This minibinder is designed against DNA polymerase III subunits gamma and tau from Roseivivax marinus, here a sequence that may be a single domain of the protein.

Target sequence: MEFSVKEDVEGTQNEVFDALGDLEAIERAAMRRGVEISRTDPPGGPGEGSTWAVRFRYRGRMRDAEITLTEYAPPQRMACLAHSGGLDVRTVLDVVALSRTRTRIAADTVLMPRTLSARLLVQSLKLARSSITKRMKARSTEFARDLETRIRRAG

Starting design: DEDEDEDEEELVERLKALLKEFIRLVSEVKRADASGDDPGIDFLMSLIQKNFKKILSVAKKLGGEKFVEILENFGLTEDQKEKFVSIYELKYQ

Folding the sequences together gives this model.
């Protein structure tokens, strides 16, 4: 099961990639939503191989996930792999220069169930695909506007 | 606007029958998995998806509050109940 979203933003490719890679900003946003998050970096610091332990409450239950930054190729691409229960989720972020001052963020997400229970979950999610896509687009649009504002204020 | 063509009691009985079928299908897919029958798993997953779609259709007609009430009183695991409610809310709310 796959999802794709695209957002065109004002900013150079480098400015957009740097804003997307602001790991502390991402972590603060997660904490504001009540998510417990901690990062472990590889030797040499944050980048490819950085791993987050994530814990959050969903409908009264504590859930956990592990997220690894599997590819970090500035200014063009990041990829991550999340593990939660029997479900793996891969996200690839492509940062594409449309012009010197306009950049496209393309996010491609693949759900990869590894257990029978996760396969059942994915089958049920297919019934709500259009709603999921709509919610993802609404959130990506909000993120893109916030990112543009951060870039403008820094410049 | 919704027309109330169908008796609520009739919808409840139909939902209960669909939930029994869901439990039966999950049991069958677990047996297929234990025997390594991958084509059987794929087929059963397609049946579960069709069954789940019918459940959600009946649940929409009953409303979310009545749907949750019936789920709580049916012999489902907590994970199964959470999944049904989550997908219902995601699809219709």
């Amino acid at each position: 099961m796959e999802f794709s979203v695209k957002e065109d933003v004002e900013g150079t490719q480098n400015e957009v990639f740097d804003a997307l890679g602001d790991l502390e900003a991402i972590e603060r946003a997660a904490m504001r939503r009540g998510v417990e998050i901690s990062r472990t970096d590889p030797p040499g610091g944050p980048g490819e191989g950085s791993t987050w332990a994530v814990r959050f409450r969903y409908r009264g239950r504590m859930r956990d996930a592990e997220i690894t930054l599997t590819e970090y190729a500035p200014p063009q691409r990041m990829a991550c792999l999340a593990h939660s229960g029997g479900l793996d989720v891969r996200t690839v972020l492509d940062v594409v220069a449309l012009s010197r001052t306009r950049t496209r963020i393309a996010a491609d997400t693949v759900l990869m169930p590894r257990t029978l229970s996760a396969r059942l979950l994915v089958q049920s999610l297919k019934l709500a695909r259009s709603s999921i896509t709509k919610r993802m687009k609404a959130r990506s649009t909000e993120f893109a506007r916030d990112l543009e504002t951060r870039i403008r204020r820094a410049g | 606007d919704e027309d109330e063509d169908e008796d609520e009691e009739e919808l409840v009985e139909r939902l209960k029958a669909l939930l029994k079928e869901f439990i039966r299908l999950v049991s069958e897919v677990k047996r297929a998995d234990a025997s390594g029958d991958d084509p059987g798993i794929d087929f059963l997953m397609s049946l579960i998806q069709k069954n789940f779609k019918k459940i959600l259709s009946v649940a929409k007609k009953l409303g979310g509050e009545k749907f949750v009430e019936i789920l709580e009183n049916f012999g489902l695991t907590e994970d199964q109940k959470e999944k049904f409610v989550s997908i219902y809310e995601l699809k219709y709310q």

Every structure and every change in binding described here is a computational model's prediction, not something observed in an experiment.

Position 48 of the binder lies in helix 2. What happens when its isoleucine becomes phenylalanine, I48F?

Result: Predicted affinity increases, and I48F is carried into the working design. Ile48 touches the target's Leu120. Phe48 keeps that contact and adds the target's Gln123. Elsewhere, the binder's Lys83 gains a hydrogen bond to the target's Ser117, while Met45 loses its contact with Leu116. A likely reason is size: the larger aromatic side chain covers more of the target's surface.

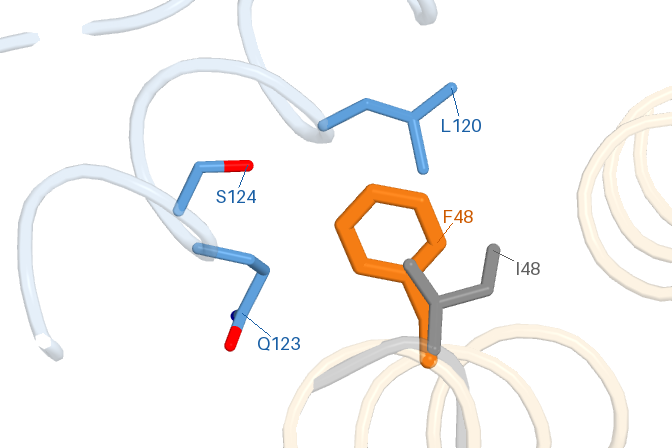
Close-up of I48F with the target's Leu120, Gln123 and Ser124; the old side chain is gray, the new one orange and the target's residues blue. Each close-up shows one of several predicted models, with close polar atoms joined by dashes; only those that persist from model to model count as bonds in the text.

One residue further along helix 2 is Gln49. Does the working design gain or lose from Q49H?

Result: Neither, since predicted affinity stays about the same and the mutation is not kept. Gln49 rests against the target's Leu127, and so does His49. With one polar side chain replacing another and the same contact on both sides of the change, there is little in the model to separate the two.

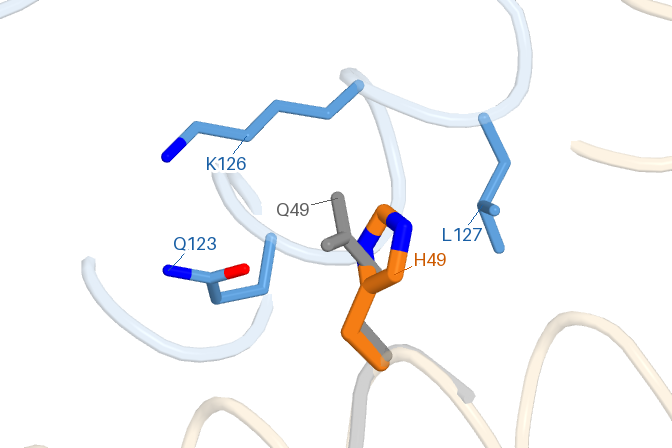
Close-up of Q49H with the target's Gln123, Lys126 and Leu127.

The next step changes two helices at once: F52I in helix 2 + K91I in helix 4. How does the pair fare?

Result: Predicted affinity is essentially unchanged, and the working design stays as it was. Phe52 touches the target's Ser124 and Leu127, whereas the smaller Ile52 reaches only Leu127. Lys91 starts with two hydrogen bonds, one from its side chain to the backbone of Leu127 and one from its own backbone to Ser131. Ile91 has neither, but lies against Leu127 and Ala128. The binder's Lys30, Phe48 and Leu56 each lose a contact as well. Perhaps the new greasy contacts make up for the lost ones, though the pair cannot show what either mutation does alone.

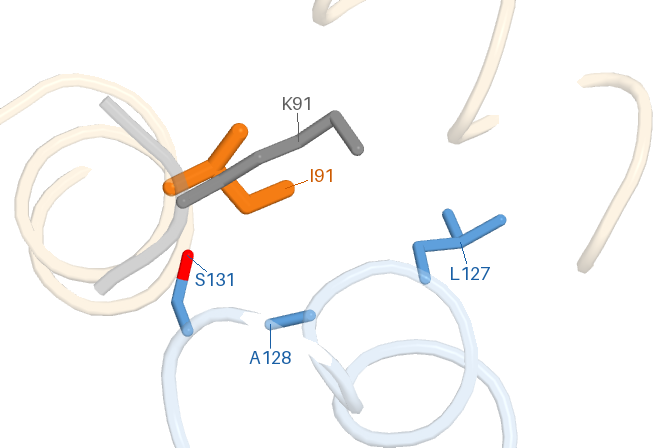
Close-up of K91I with the target's Leu127, Ala128 and Ser131.

Position 48 now holds phenylalanine. What if it becomes a small polar residue, F48N?

Result: There is no clear change in predicted affinity, so Phe48 remains. Phe48 touches the target's Leu120 and Gln123, while Asn48 makes only a slight contact with Leu120. Nearby, the binder's Met45 regains Leu116 but gives up Gln123. The contacts at position 48 shrink, yet the prediction does not fall, and the contacts do not fully explain why.

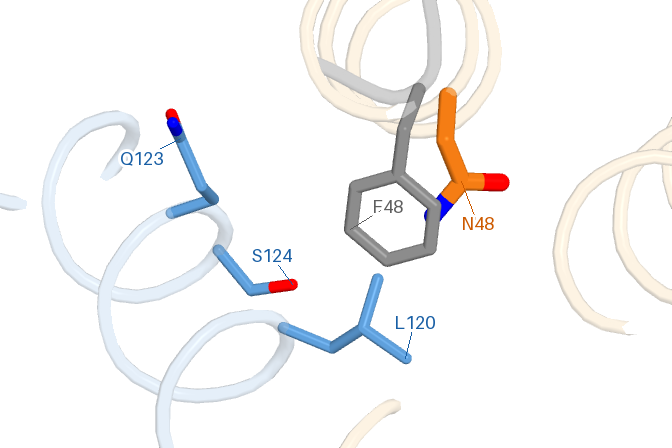
Close-up of F48N with the target's Leu120, Gln123 and Ser124.

Helix 1 also faces the target. Its Val29 can be made slightly larger with V29I. Does that matter?

Result: It does: predicted affinity increases, and Ile29 joins the working design. Val29 touches only the target's Leu116, while Ile29 touches both Leu116 and Leu120. Isoleucine is one carbon larger than valine and just as greasy, which probably helps it cover this pair of leucines.

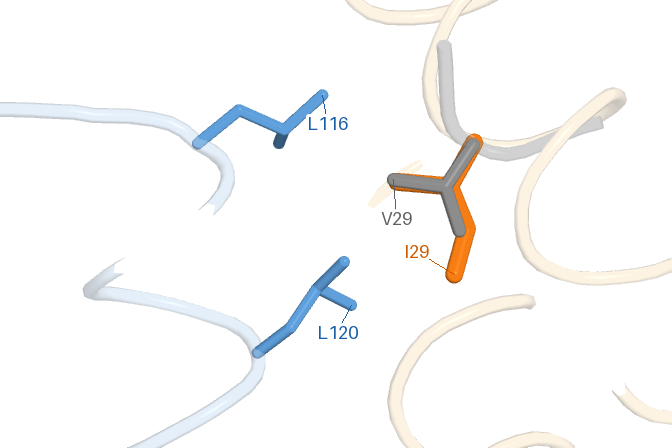
Close-up of V29I with the target's Leu116 and Leu120.

Phe52 sits within helix 2. What should be expected of F52P?

Result: Predicted affinity decreases sharply, and the mutation is dropped. In the working design, Phe52 lies against the target's Ser124 and Leu127. For Pro52 the model finds no placement on the target that it trusts, so there are no new contacts to compare. The probable cause is that proline disrupts helices, which would disturb more than this one side chain.

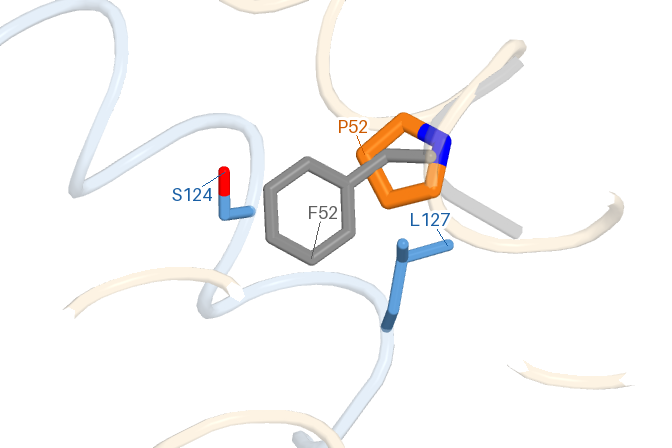
Close-up of F52P, with the variant laid onto the earlier design's pose, and the target's Ser124 and Leu127.

Two helix 2 residues change together in M45S + F52Y. Can the working design absorb both?

Result: No, the model predicts a large loss of affinity, and neither mutation is kept. Met45 touches the target's Arg119 and Leu120, and Phe52 touches Ser124 and Leu127. With both replaced, no reliable binding pose emerges. Serine is much smaller and more polar than methionine, and tyrosine adds a hydroxyl group to the ring of phenylalanine. Either change could weaken greasy contacts, but this step cannot divide the blame.

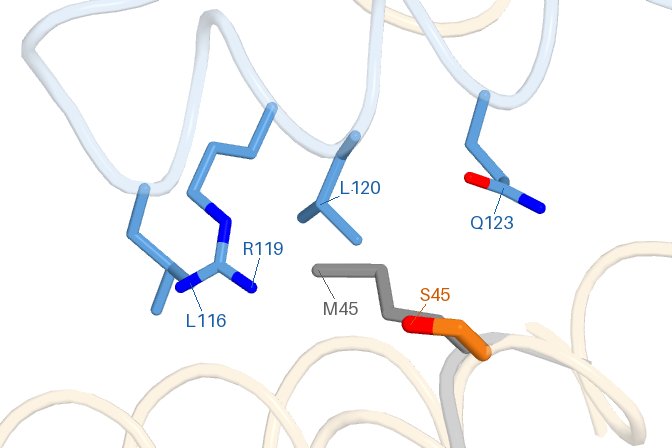
Close-up of M45S, with the variant laid onto the earlier design's pose, and the target's Leu116, Arg119, Leu120 and Gln123.

Now a pair that trims side chains in two helices: F48L in helix 2 + L90A in helix 4. What is the effect?

Result: Predicted affinity drops steeply, and the working design is left alone. Phe48 covers the target's Leu120 and Gln123. Leu90 touches Ile132 and Arg135, and its backbone hydrogen-bonds to Ser131. The double variant has no pose the model is sure of. Both replacements are smaller, so lost greasy surface is a reasonable suspicion, but the share owed to each remains unknown.

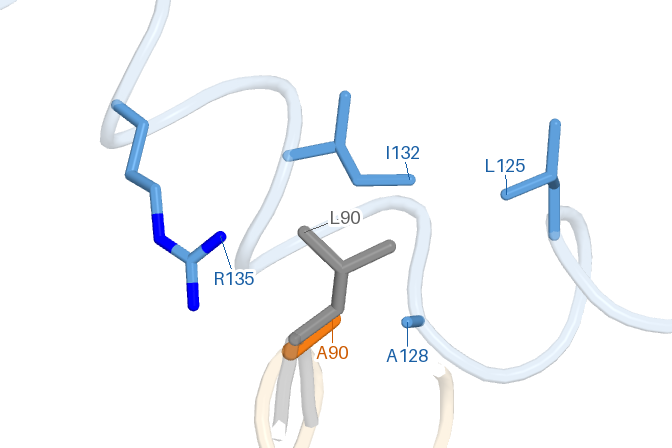
Close-up of L90A with the target's Leu125, Ala128, Ile132 and Arg135.

What if a charge in helix 4 is exchanged for a large aromatic ring, while helix 2 gains a polar group: I41Q + E82W?

Result: Predicted affinity holds roughly level, and neither mutation is adopted. Ile41 has only a faint contact with the target's Arg119, to which Gln41 forms a hydrogen bond. Glu82 forms salt bridges with Arg61 and Arg63 and touches Tyr58. Trp82 loses those salt bridges but lies against Tyr58, Arg59, Arg61 and Arg63, with side-chain hydrogen bonds to the backbone of Tyr58 and Arg59. The binder's Glu89 also gains contact with Arg59, while Ser86 loses its hydrogen bond to Tyr58. Broad new contact may offset the lost charge pairing, but the two mutations are not separated.

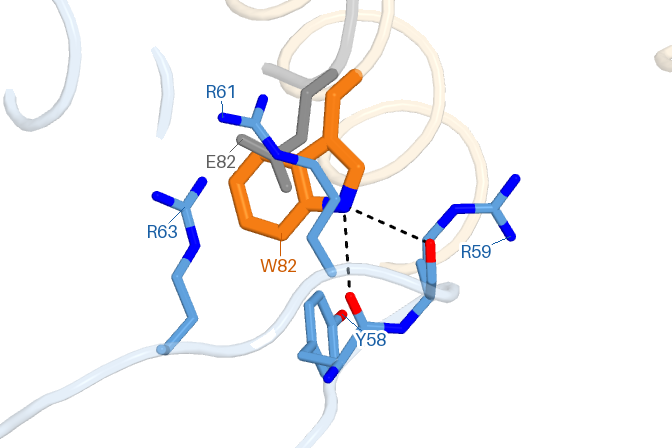
Close-up of E82W with the target's Tyr58, Arg59, Arg61 and Arg63.

Near the start of the binder's helix 4 is another acidic residue, Asp79. Does removing its charge with D79N change the outcome?

Result: Hardly, as predicted affinity is about the same and Asp79 stays. In the working design, Asp79 has no lasting contact with the target. Asn79 comes only lightly against Arg61 and Ser117. The charge probably matters little here because it is not engaged in a steady salt bridge when it is removed.

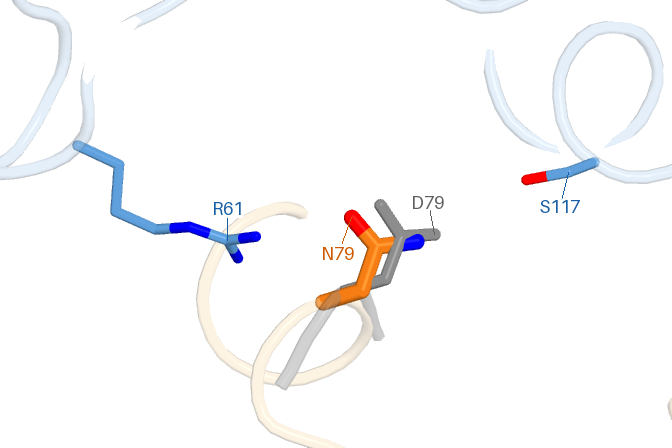
Close-up of D79N with the target's Arg61 and Ser117.

Helix 4 takes two mutations in V85I + L90Q, one adding a carbon and the other adding polarity. Which way does the prediction move?

Result: Predicted affinity decreases, so both are set aside. Val85 has a marginal contact with the target's Arg59, which becomes firmer with Ile85. Leu90 touches Ile132 and Arg135. Gln90 keeps the backbone hydrogen bond to Ser131 and gains a hydrogen bond to Arg135, but no longer lies against Ile132. Lys91 picks up Ala128. Losing greasy contact at position 90 may outweigh the gains, though the step does not test it alone.

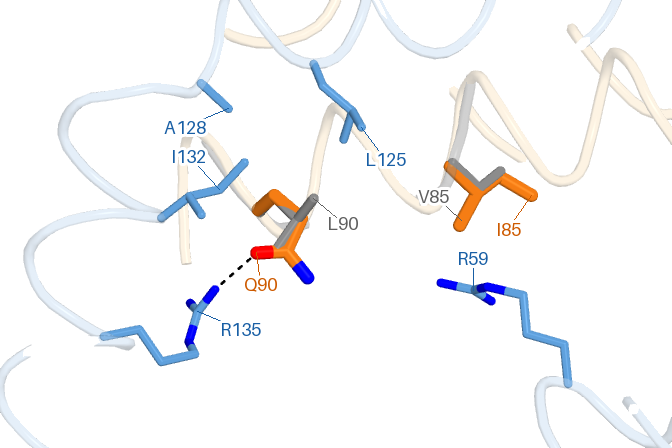
Close-up of L90Q and V85I with the target's Arg59, Leu125, Ala128, Ile132 and Arg135.

Met45 changes again, this time to a large aromatic residue that also carries a hydroxyl group: M45Y. Better, worse or neither?

Result: Neither; predicted affinity barely moves and Met45 is retained. Met45 touches the target's Arg119 and Leu120. Tyr45 keeps both, adds Gln123 and hydrogen-bonds to Arg119. The binder's Asp33 also gains a salt bridge with Arg119. Against this, Gln49 loses its contact with Leu127 and its side-chain hydrogen bond to the backbone of Gln123. Gains at one position may be paid for at its neighbor.

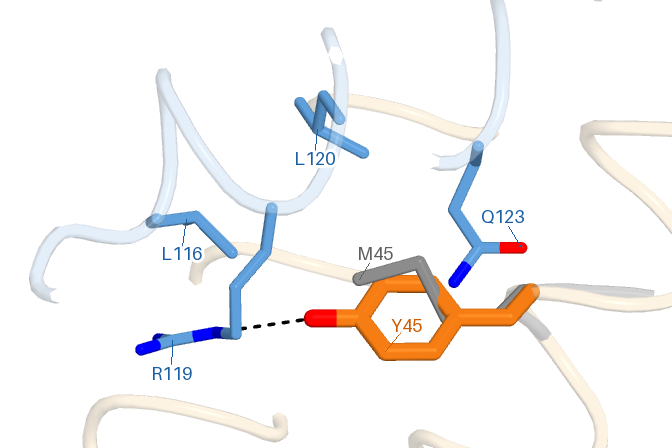
Close-up of M45Y with the target's Leu116, Arg119, Leu120 and Gln123.

Is more aromatic bulk useful at the end of helix 2 and in the binder's tail? The step is L56F + Q93Y.

Result: The model predicts a decrease in affinity, and the working design is unchanged. Leu56 and Phe56 both touch the target's Leu127, and position 93 stays at the edge of Arg135 either way. The differences lie elsewhere. Leu90 and Lys91 gain contacts, but Gln49 loses Leu127, and Lys83 loses both its hydrogen bond to Ser117 and its contact with Leu121. Added bulk may shift the neighbors, but which mutation is responsible is not resolved.

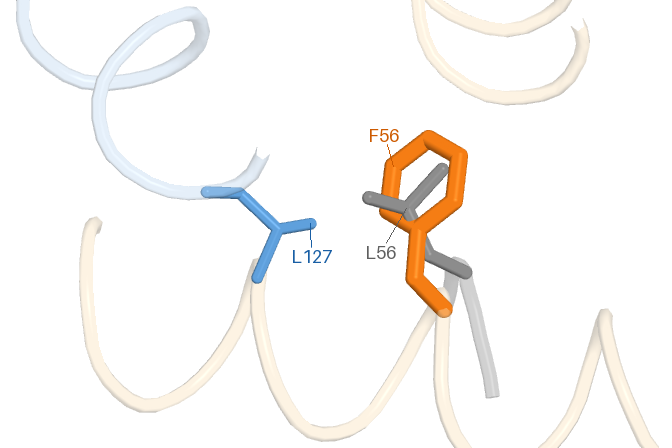
Close-up of L56F with the target's Leu127.

Position 48 has held isoleucine, phenylalanine, asparagine and leucine. What does a long, positively charged side chain do there, in F48R?

Result: It brings a severe drop in predicted affinity, and Phe48 stays. Phe48's contacts with the target's Leu120 and Gln123 have no counterpart to compare, because the model gives no dependable pose for the variant. Asparagine was tolerated here, so polarity alone is not a sufficient explanation. The positive charge, on a target surface already rich in arginine, is a more likely problem.

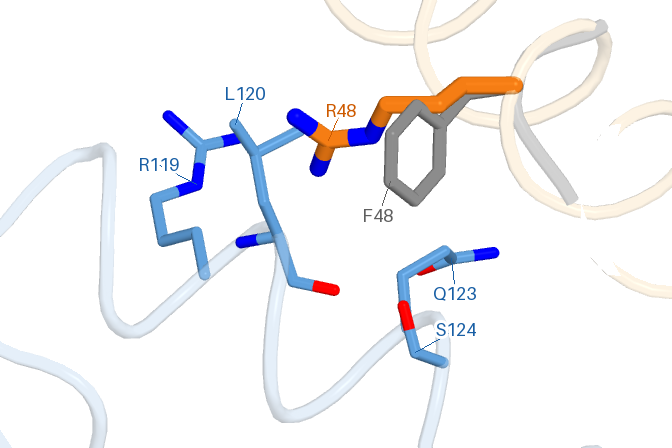
Close-up of F48R, with the variant laid onto the earlier design's pose, and the target's Arg119, Leu120, Gln123 and Ser124.

Two tyrosines enter helix 2 together in I41Y + Q49Y. Do they help?

Result: Yes, predicted affinity increases, and both become part of the working design. Ile41 only grazes the target's Arg119, whereas Tyr41 hydrogen-bonds to it and touches Leu116. Gln49 touches Gln123 and Leu127, with a side-chain hydrogen bond to the backbone of Gln123. Tyr49 gives up that bond but adds Lys126 to the two contacts. Asp33 exchanges its contact with Leu116 for a salt bridge with Arg119, and Met45's backbone hydrogen-bonds to Gln123. Tyrosine's mix of ring and hydroxyl may suit this mixed surface, but the credit belongs to the pair.

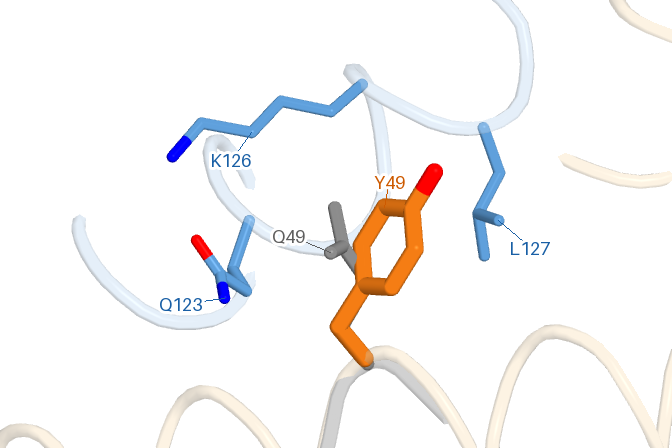
Close-up of Q49Y with the target's Gln123, Lys126 and Leu127.

Glu89 in helix 4 can be shortened without losing its charge. Is E89D a harmless swap?

Result: Far from it: predicted affinity decreases greatly, and Glu89 is kept. Glu89 forms a salt bridge with the target's Arg59, and its backbone hydrogen-bonds to Arg135. Asp89 leaves the model without a trustworthy pose. The charge is the same, so the shorter side chain is the likely culprit, perhaps unable to reach Arg59.

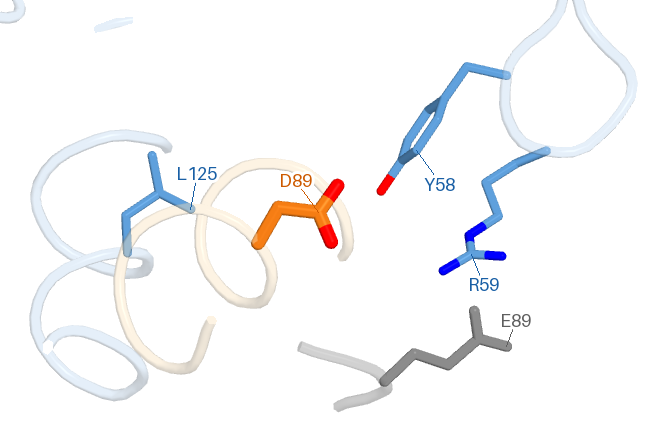
Close-up of E89D, with the variant laid onto the earlier design's pose, and the target's Tyr58, Arg59 and Leu125.

The best design overall carries V29I + I41Y + I48F + Q49Y, and its predicted affinity is far higher than that of the starting design.

Final design: DEDEDEDEEELVERLKALLKEFIRLVSEIKRADASGDDPGYDFLMSLFYKNFKKILSVAKKLGGEKFVEILENFGLTEDQKEKFVSIYELKYQ

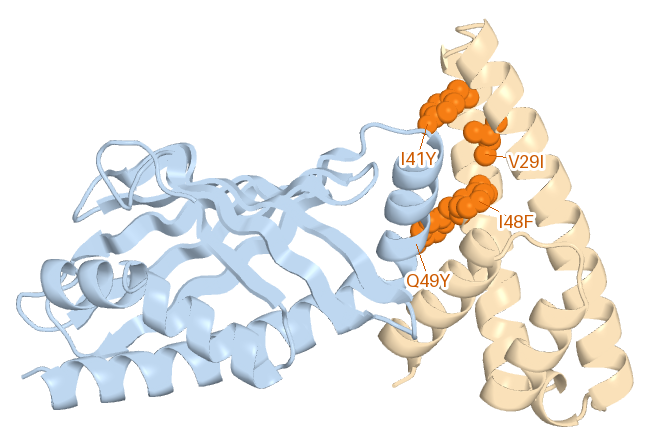
The whole final complex, with the target pale blue, the binder pale orange and the side chains that differ from the start shown as orange spheres.

What does this target want from a binder? The predictions favor a greasy face on helices 1 and 2, set against the target's Leu116, Leu120 and Leu127, with acidic side chains placed to meet its arginines. Position 29 favors isoleucine over valine. Position 48 favors phenylalanine over isoleucine; asparagine is tolerated, but arginine is to be avoided. Position 52 should not be proline, and phenylalanine serves well there. At position 45, methionine and tyrosine are predicted to be about equal. Tyrosines at 41 and 49 are favored as a pair, while histidine at 49 brought no gain over glutamine.

In helix 4, position 89 calls for glutamate, not merely any acid, opposite Arg59. Glu82 pairs with Arg61 and Arg63, although tryptophan there, tested alongside another change, came out level. Leucine is the safer choice at 90, since both pairs that replaced it lost predicted affinity, but neither pair proves the point. The same caution applies to added bulk at 56 and 93. Above all, the predictions advise against putting positive charge at position 48 or breaking helix 2.